# Shaping an antibody against a cyclophilin-like protein

Our target was a cyclophilin-like domain-containing protein from Bacillaceae. Its binding site spanned several strands and neighbouring loops, a surface rich in aromatic side chains and prolines.

The target sequence: MQDTRIKLEFNGHTVIVKMYDHPTSRDFIERLPLSLPFKDYANNEKISVLEEPLTVKDAPAGSKPSAGDLAYFSPWGNLALFYGDYDFSPGLILLGKMEEGGEHIKNMQDETIVRLEKMN

The starting antibody Fv: VH: QVQLVQSGAEVKKPGSSVKVSCKASGGTSRRYDISWVRQAPGQGLEYLGWILVNINLSKYNEKFKGRVTITADKSTSTAYMELSSLRSEDTAVYYCARNDFTEDTFTALAYWGQGTMVTVSS VL: DVVMTQSPLSLPVTLGQPASISCRSSQSIVAADGSTQLYWFQQRPGQSPRRLIYKLSNRDSGVPDRFSGSGSGTDFTLKISRVEAEDVGVYYCMQARGPMYTFGQGTKLEIK

Co-folded model of the target and the binder:
Amino acid sequence: MQDTRIKLEFNGHTVIVKMYDHPTSRDFIERLPLSLPFKDYANNEKISVLEEPLTVKDAPAGSKPSAGDLAYFSPWGNLALFYGDYDFSPGLILLGKMEEGGEHIKNMQDETIVRLEKMN
Amino acid sequence: QVQLVQSGAEVKKPGSSVKVSCKASGGTSRRYDISWVRQAPGQGLEYLGWILVNINLSKYNEKFKGRVTITADKSTSTAYMELSSLRSEDTAVYYCARNDFTEDTFTALAYWGQGTMVTVSS
Amino acid sequence: DVVMTQSPLSLPVTLGQPASISCRSSQSIVAADGSTQLYWFQQRPGQSPRRLIYKLSNRDSGVPDRFSGSGSGTDFTLKISRVEAEDVGVYYCMQARGPMYTFGQGTKLEIK
Repeated sequence: MQDTRIKLEFNGHTVIVKMYDHPTSRDFIERLPLSLPFKDYANNEKISVLEEPLTVKDAPAGSKPSAGDLAYFSPWGNLALFYGDYDFSPGLILLGKMEEGGEHIKNMQDETIVRLEKMN
Repeated sequence: QVQLVQSGAEVKKPGSSVKVSCKASGGTSRRYDISWVRQAPGQGLEYLGWILVNINLSKYNEKFKGRVTITADKSTSTAYMELSSLRSEDTAVYYCARNDFTEDTFTALAYWGQGTMVTVSS
Repeated sequence: DVVMTQSPLSLPVTLGQPASISCRSSQSIVAADGSTQLYWFQQRPGQSPRRLIYKLSNRDSGVPDRFSGSGSGTDFTLKISRVEAEDVGVYYCMQARGPMYTFGQGTKLEIK
């Protein structure tokens, strides 16, 4: 799963995410493609709660998020698209980093459907 | 200190609906959720679902999907649970509870409301 | 779905004697932070549930040290070293590994 990239598509925008290689990110990638609605949380991230939780095998205790991170928050079972920084968050697992198009995340309207898929 | 105060007891007829409120005070975490749990007389605890209060986003136990609606008003820090098409077997005490995110870790259902008795009888 | 199974469901105990309640999960309940997401609640007659133990073995503030939680794998135990009259009630285990929590059936502790 080296150098795996996914794309996020919404409202004519494309975001390219470079995925990390660990059990949680592999579990997520194996579920693609997905179409998910996202909502803003705390003016810092866009979140979508997954139907089924991802594995947390071998995951770190938490992570400190930065703008451009794609992450999974295990306590709620949600994906998170960060457009701001925040303090260390227990249960937060970084899945990948946005390489392109991340500037479009902040202005995404609530309930926007995002298509997530592998780029091969 | 987080406190959860629920609305008072309700007596309802079969086929009607009930809406129970849960007002939270205290706590400063940006991560804020409320869970709903019920307990029929002489029975165990049954998890109904939960809500992310700040964005009014809820998830339900599949058993209750279609009859239970969980909502929130973040301006008043109040969560609501509404159960429709009431039957006698819905007679129960309904609790709200809140997770603790105020330390460097997450712990589940640290704080509980006093419970709201809902009686469904003809 | 993670199923939590308690035994015994009824536990009559002589005052001052130890008590032990078992709980088993149908699958692993270890969370991303490496903690075991196993919780114990006490419900005294006529009261709301009260959390006793969080994350396997940690006592909440104000919980007497006669209560202890332990376990490994999918098998967990709540122990009361010496049962007091105030310990009468129903005890529940719960998993919180995922966002949808599940409770055991409850164990009713009574003084005989």

I'll call antibody residues heavy or light, numbering sequentially along each chain; residues with no chain named belong to the target. Every structure and binding effect here, however plausible, was computed rather than measured. Each variant was built on the best design so far, which I'll call the template.

## Around W76

We began with heavy L52W/light A31F, and the modeling suggested much looser binding than for the starting template. Heavy L52 had rested against W76, while light A31 had only grazed V56. The variant could not be placed reliably, so there were no new contacts to explain the loss. Crowding by the larger rings was one possibility.

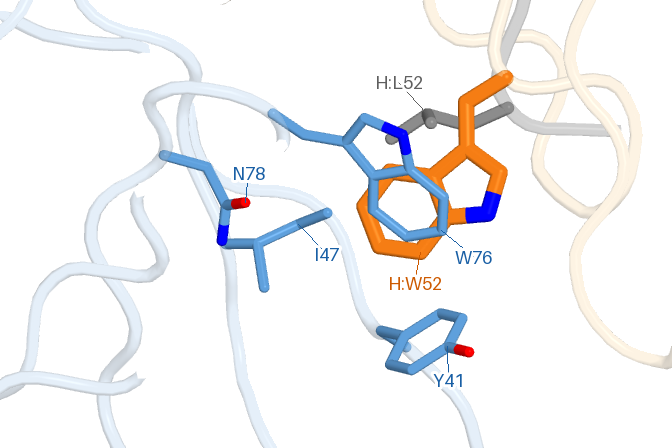
Heavy L52W near Y41, I47, W76 and N78, with the old side chain gray, the new one orange and target residues blue. The close-ups each come from a single predicted structure, whose polar contacts are dashed; the text counts only contacts that most of the models share.

For heavy R31S/light R97A, the computed outcome was strongly negative for binding. Heavy R31 had lain against F73 and W76 and hydrogen-bonded to S89, whereas light R97 had scarcely reached V56. Again, no trustworthy pose emerged. Losing the long heavy-chain arginine seemed the likelier cause, but the pair left that unsettled.

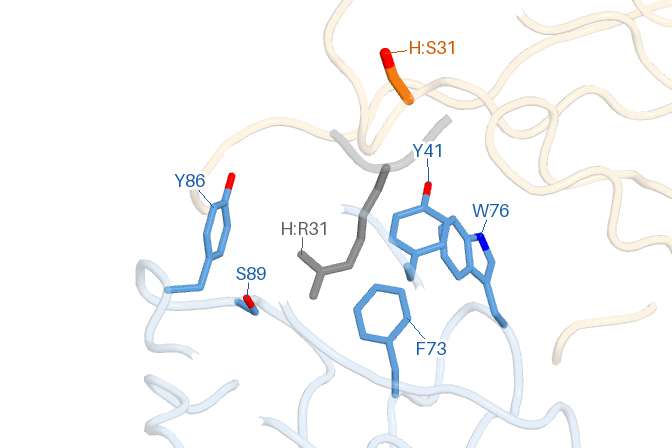
Heavy R31S, overlaid on the earlier design's pose, with Y41, F73, W76, Y86 and S89.

## The Y41 patch and the edge near P90

Here was the takeaway for heavy R30Y: predicted binding improved. In CDR-H1, the arginine had formed a salt bridge with E45 and had both touched and hydrogen-bonded to Y86. Tyrosine kept the backbone hydrogen bond to Y41, nestled against Y41, A42, N44, E45 and Y86, and hydrogen-bonded to N44 and E45. A broad ring with a polar tip apparently suited this partly aromatic, partly polar patch better than a positive charge did. Elsewhere, heavy D33 gained packing against W76, and light A32 left I93. This became the template.

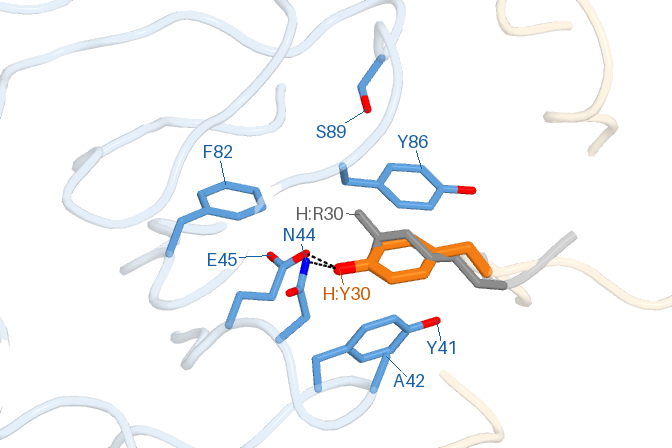
Heavy R30Y among Y41, A42, N44, E45 and Y86.

The heavy T105D/light A31G mutant was expected to bind more avidly than that template. Before and after, heavy 105 merely brushed P90 and light 31 brushed V56. Heavy E103 now sat near D87, a pairing of like charges that would ordinarily be unfavorable. The contacts therefore did not explain the gain, but both mutations were carried forward.

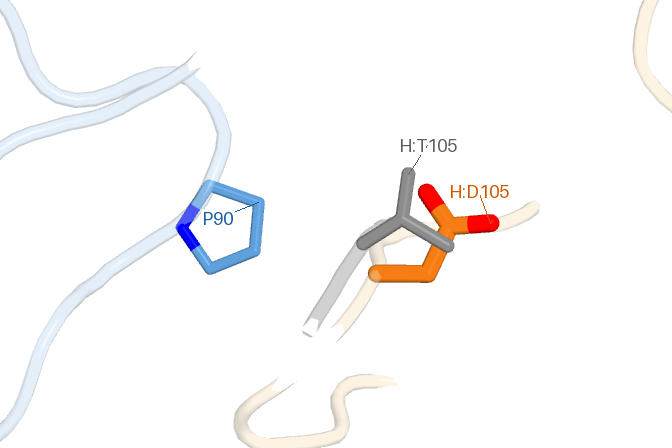
Heavy T105D beside P90.

## CDR-H1 and the target's aromatic rings

The modeled complex suggested that heavy R31Y/heavy W50I greatly loosened binding. Tyrosine still lay against F73 and W76 but lacked arginine's hydrogen bond to S89. Isoleucine at heavy 50 found no lasting contact where tryptophan had met W76, and heavy D33 also lost its packing there. Either the missing bond or the thinner cover around W76 could have mattered.

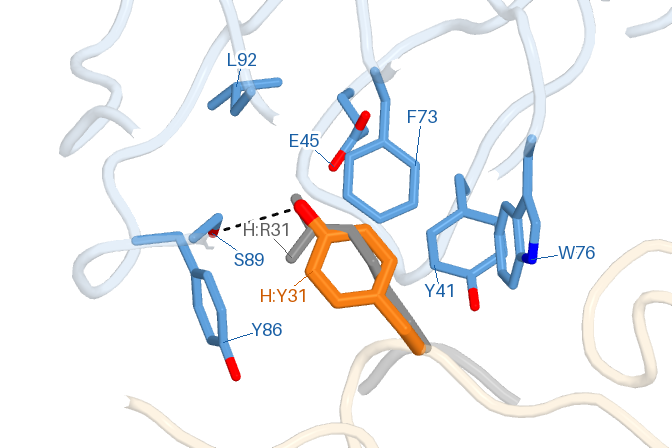
Heavy R31Y with F73, W76, Y86 and S89.

Computed against the template, heavy Y30S/heavy R31K came out sharply negative for binding. Serine retained only the backbone bond to Y41, giving up the ring's packing and the bonds to N44 and E45. Lysine touched Y41 and W76 but lost F73 and S89. Heavy Y32's backbone bond to Y41 disappeared too, so the disturbance seemed to extend along the loop.

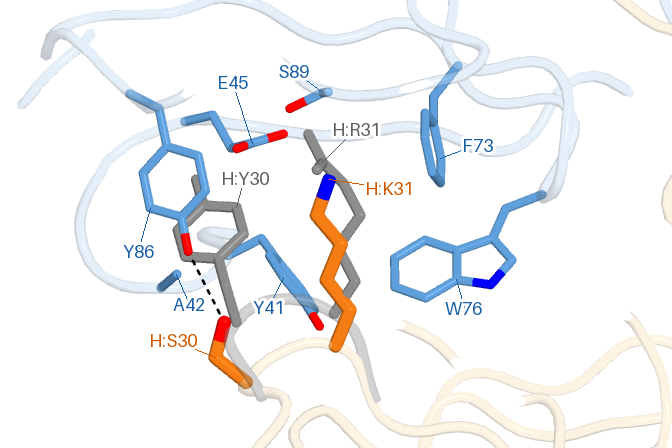
Heavy Y30S/heavy R31K with Y41, E45, F73, W76, Y86 and S89.

The takeaway for heavy Y30V/heavy F106Y was that predicted binding deteriorated badly. Valine held the backbone bond to Y41 but packed only against Y86. In CDR-H3, the new tyrosine kept phenylalanine's contact with P75 and added P90. That addition, and others such as a bond from heavy N54 to Y41, presumably could not make up for the missing ring at heavy 30, although neither mutation was tested alone.

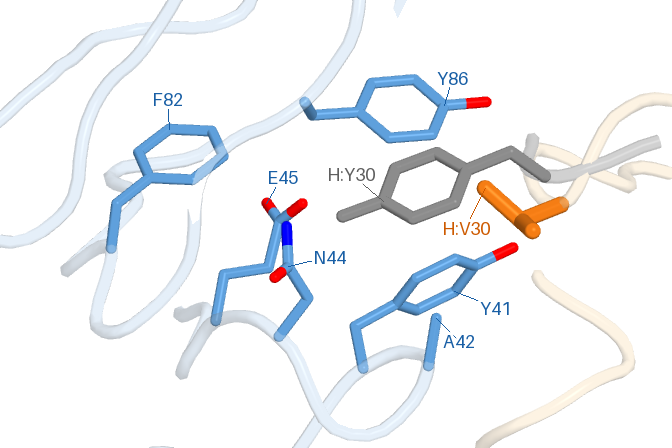
Heavy Y30V facing Y41, A42, N44, E45 and Y86.

The single mutant heavy Y30S was predicted to bind far less avidly than the template. The backbone bond to Y41 survived, but the packing across the patch and the bonds to N44 and E45 went, as did heavy D33's packing against W76. Here we had a clean comparison, and it pointed to the tyrosine side chain. Serine offered a hydroxyl too, but probably lacked the reach to use it in the same way.

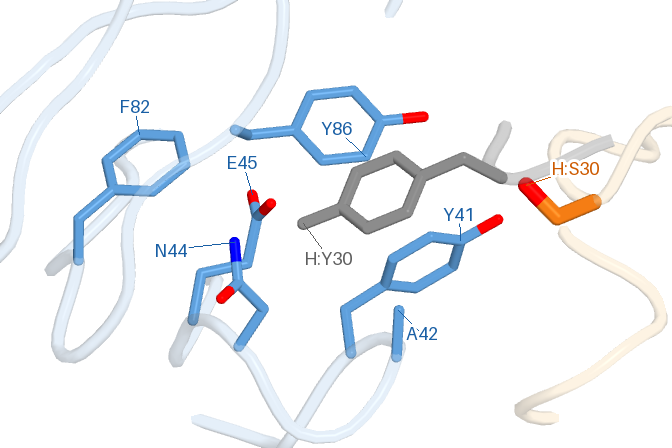
Heavy Y30S with Y41, A42, N44, E45 and Y86.

With heavy R31K/heavy D105T, the model indicated much weaker binding. Lysine preserved the positive charge and the packing against F73 and W76, yet missed the bond to S89. The restored threonine skimmed P90, as aspartate had. Arginine's flat guanidinium group may have supplied a bonding geometry that lysine could not, but this variant also undid part of an earlier favorable pair, so the cause remained open.

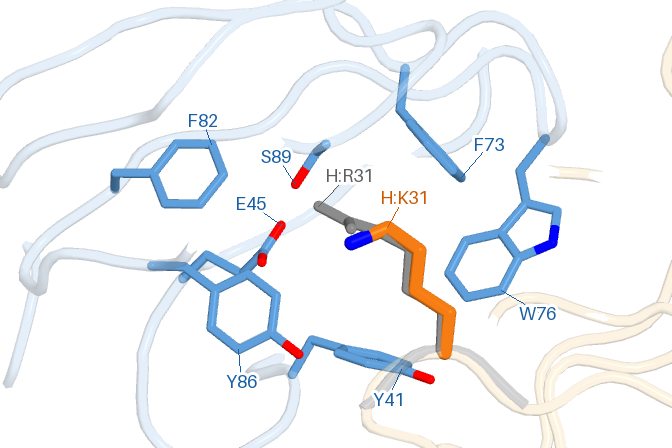
Heavy R31K near F73, W76, Y86 and S89.

For heavy Y30T/light G31F, the calculation was heavily negative for binding. Threonine kept the backbone bond to Y41 and hydrogen-bonded to Y86, without tyrosine's packing or its bonds to N44 and E45. Light 31 went from grazing V56 to lying against S74 and P75, while light P99 traded W76 for P53. New contacts elsewhere again seemed a poor exchange for heavy Y30.

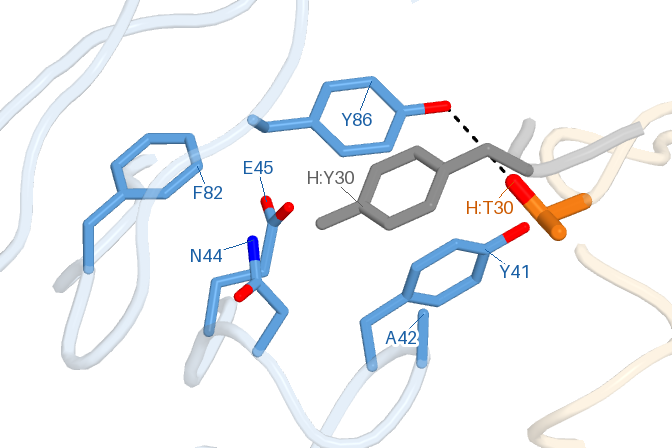
Heavy Y30T beside Y41, N44, E45 and Y86.

## The contacts at P75 and Y41

What about heavy F106L? Predicted binding deteriorated. Leucine touched P75 just as phenylalanine had, so the contacts alone gave no explanation. Aromatic rings often stack well against proline, and an aliphatic side chain may have matched that surface less well.

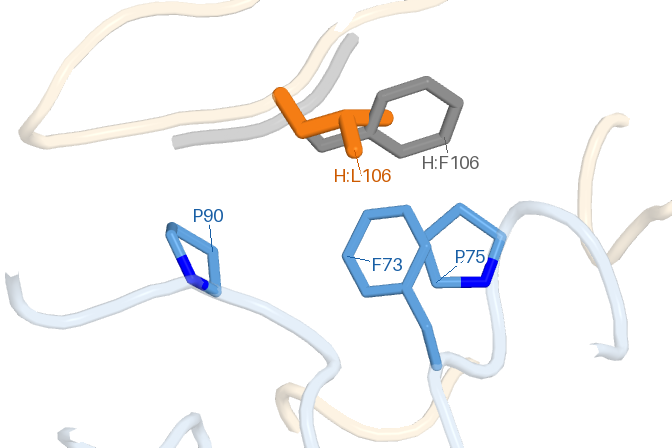
Heavy F106L with F73, P75 and P90.

The heavy Y32F/light Q37M mutant was expected to hold the target more tightly than the template did. Heavy 32 kept its backbone bond to Y41, and light 37 had no persistent target contact in either form. The only addition was heavy E103 packing against D87. The benefit may have been indirect, perhaps through loop shape, and could not be assigned to either mutation. Both entered the template.

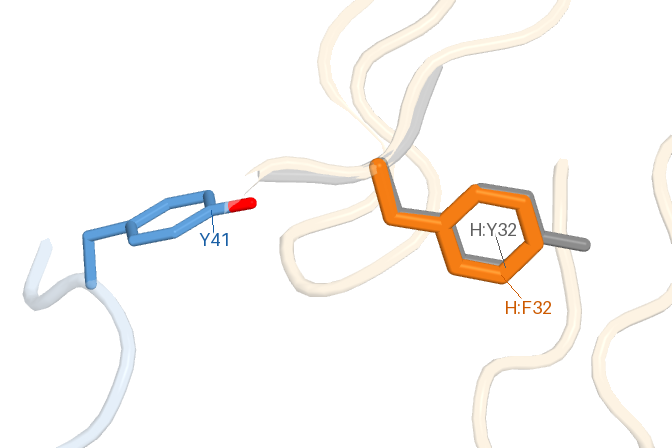
Heavy Y32F next to Y41.

The modeled complex suggested that heavy F106V loosened binding relative to this new template. Valine kept P75 and even reached P90, but heavy F32 lost its backbone bond to Y41, and heavy E103 no longer packed against D87. As with leucine, touching P75 apparently did not replace laying a ring against it.

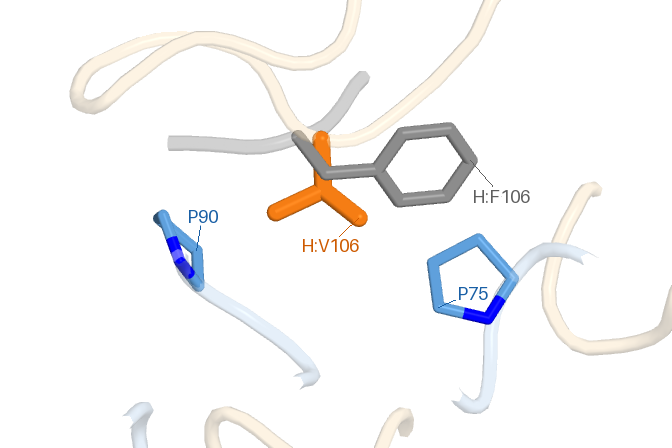
Heavy F106V beside P75 and P90.

For heavy F32N, the computed outcome was essentially flat for binding. Asparagine maintained the backbone bond to Y41, although heavy E103's packing against D87 vanished. This suggested that neither that packing nor a ring at heavy 32 was essential. The template kept its phenylalanine.

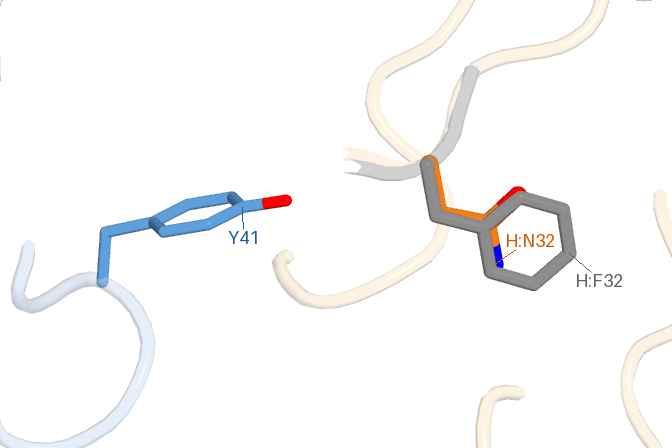
Heavy F32N next to Y41.

The message from heavy Y30S/heavy F32S was that predicted binding fell steeply. Serine at heavy 30 kept the backbone bond to Y41 and bonded to Y86, but surrendered tyrosine's packing and its bonds to N44 and E45. Serine at heavy 32 lost its own backbone bond and only brushed Y41 and W76. Since heavy Y30S alone had already been very costly, the second mutation's share was unclear.

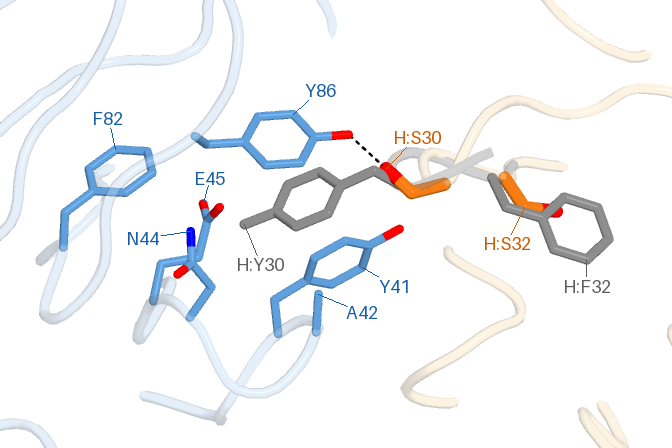
Heavy Y30S/heavy F32S with Y41, A42, N44, E45 and Y86.

## The whole interface

The best design carried heavy R30Y/heavy Y32F/heavy T105D/light A31G/light Q37M. It was predicted to bind far better than the starting antibody, and its interface was modeled with confidence.

Its sequence: VH: QVQLVQSGAEVKKPGSSVKVSCKASGGTSYRFDISWVRQAPGQGLEYLGWILVNINLSKYNEKFKGRVTITADKSTSTAYMELSSLRSEDTAVYYCARNDFTEDDFTALAYWGQGTMVTVSS VL: DVVMTQSPLSLPVTLGQPASISCRSSQSIVGADGSTMLYWFQQRPGQSPRRLIYKLSNRDSGVPDRFSGSGSGTDFTLKISRVEAEDVGVYYCMQARGPMYTFGQGTKLEIK

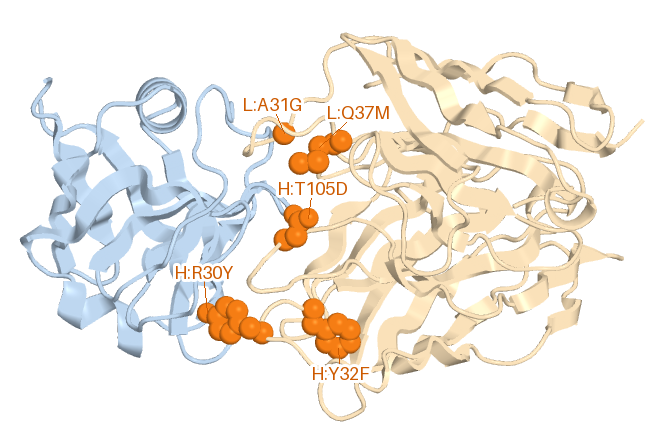
The final complex, with the target pale blue, the antibody pale orange and side chains that differ from the start as orange spheres.

So what did this target want? Most clearly, the predictions favored tyrosine at heavy 30, with its ring against the Y41 and Y86 patch and hydrogen bonds to N44 and E45. They favored phenylalanine over leucine or valine at heavy 106, against P75. They also leaned toward arginine at heavy 31, spanning F73, W76 and S89, though it was never changed alone.

Around W76, the favored design retained heavy D33, heavy W50, heavy L52, heavy F101 and light P99, a largely hydrophobic enclosure with a hydrogen-bonding aspartate. Heavy I55 supplied nonpolar packing against K39, Y41 and I47. Heavy 32 bonded through its backbone and accepted either phenylalanine or asparagine.

The predictions argued against short side chains at heavy 30 and aliphatic ones at heavy 106 and, more tentatively, against disturbing the residues around W76. Extra contacts at the rim never made up for a variant that gave away heavy Y30.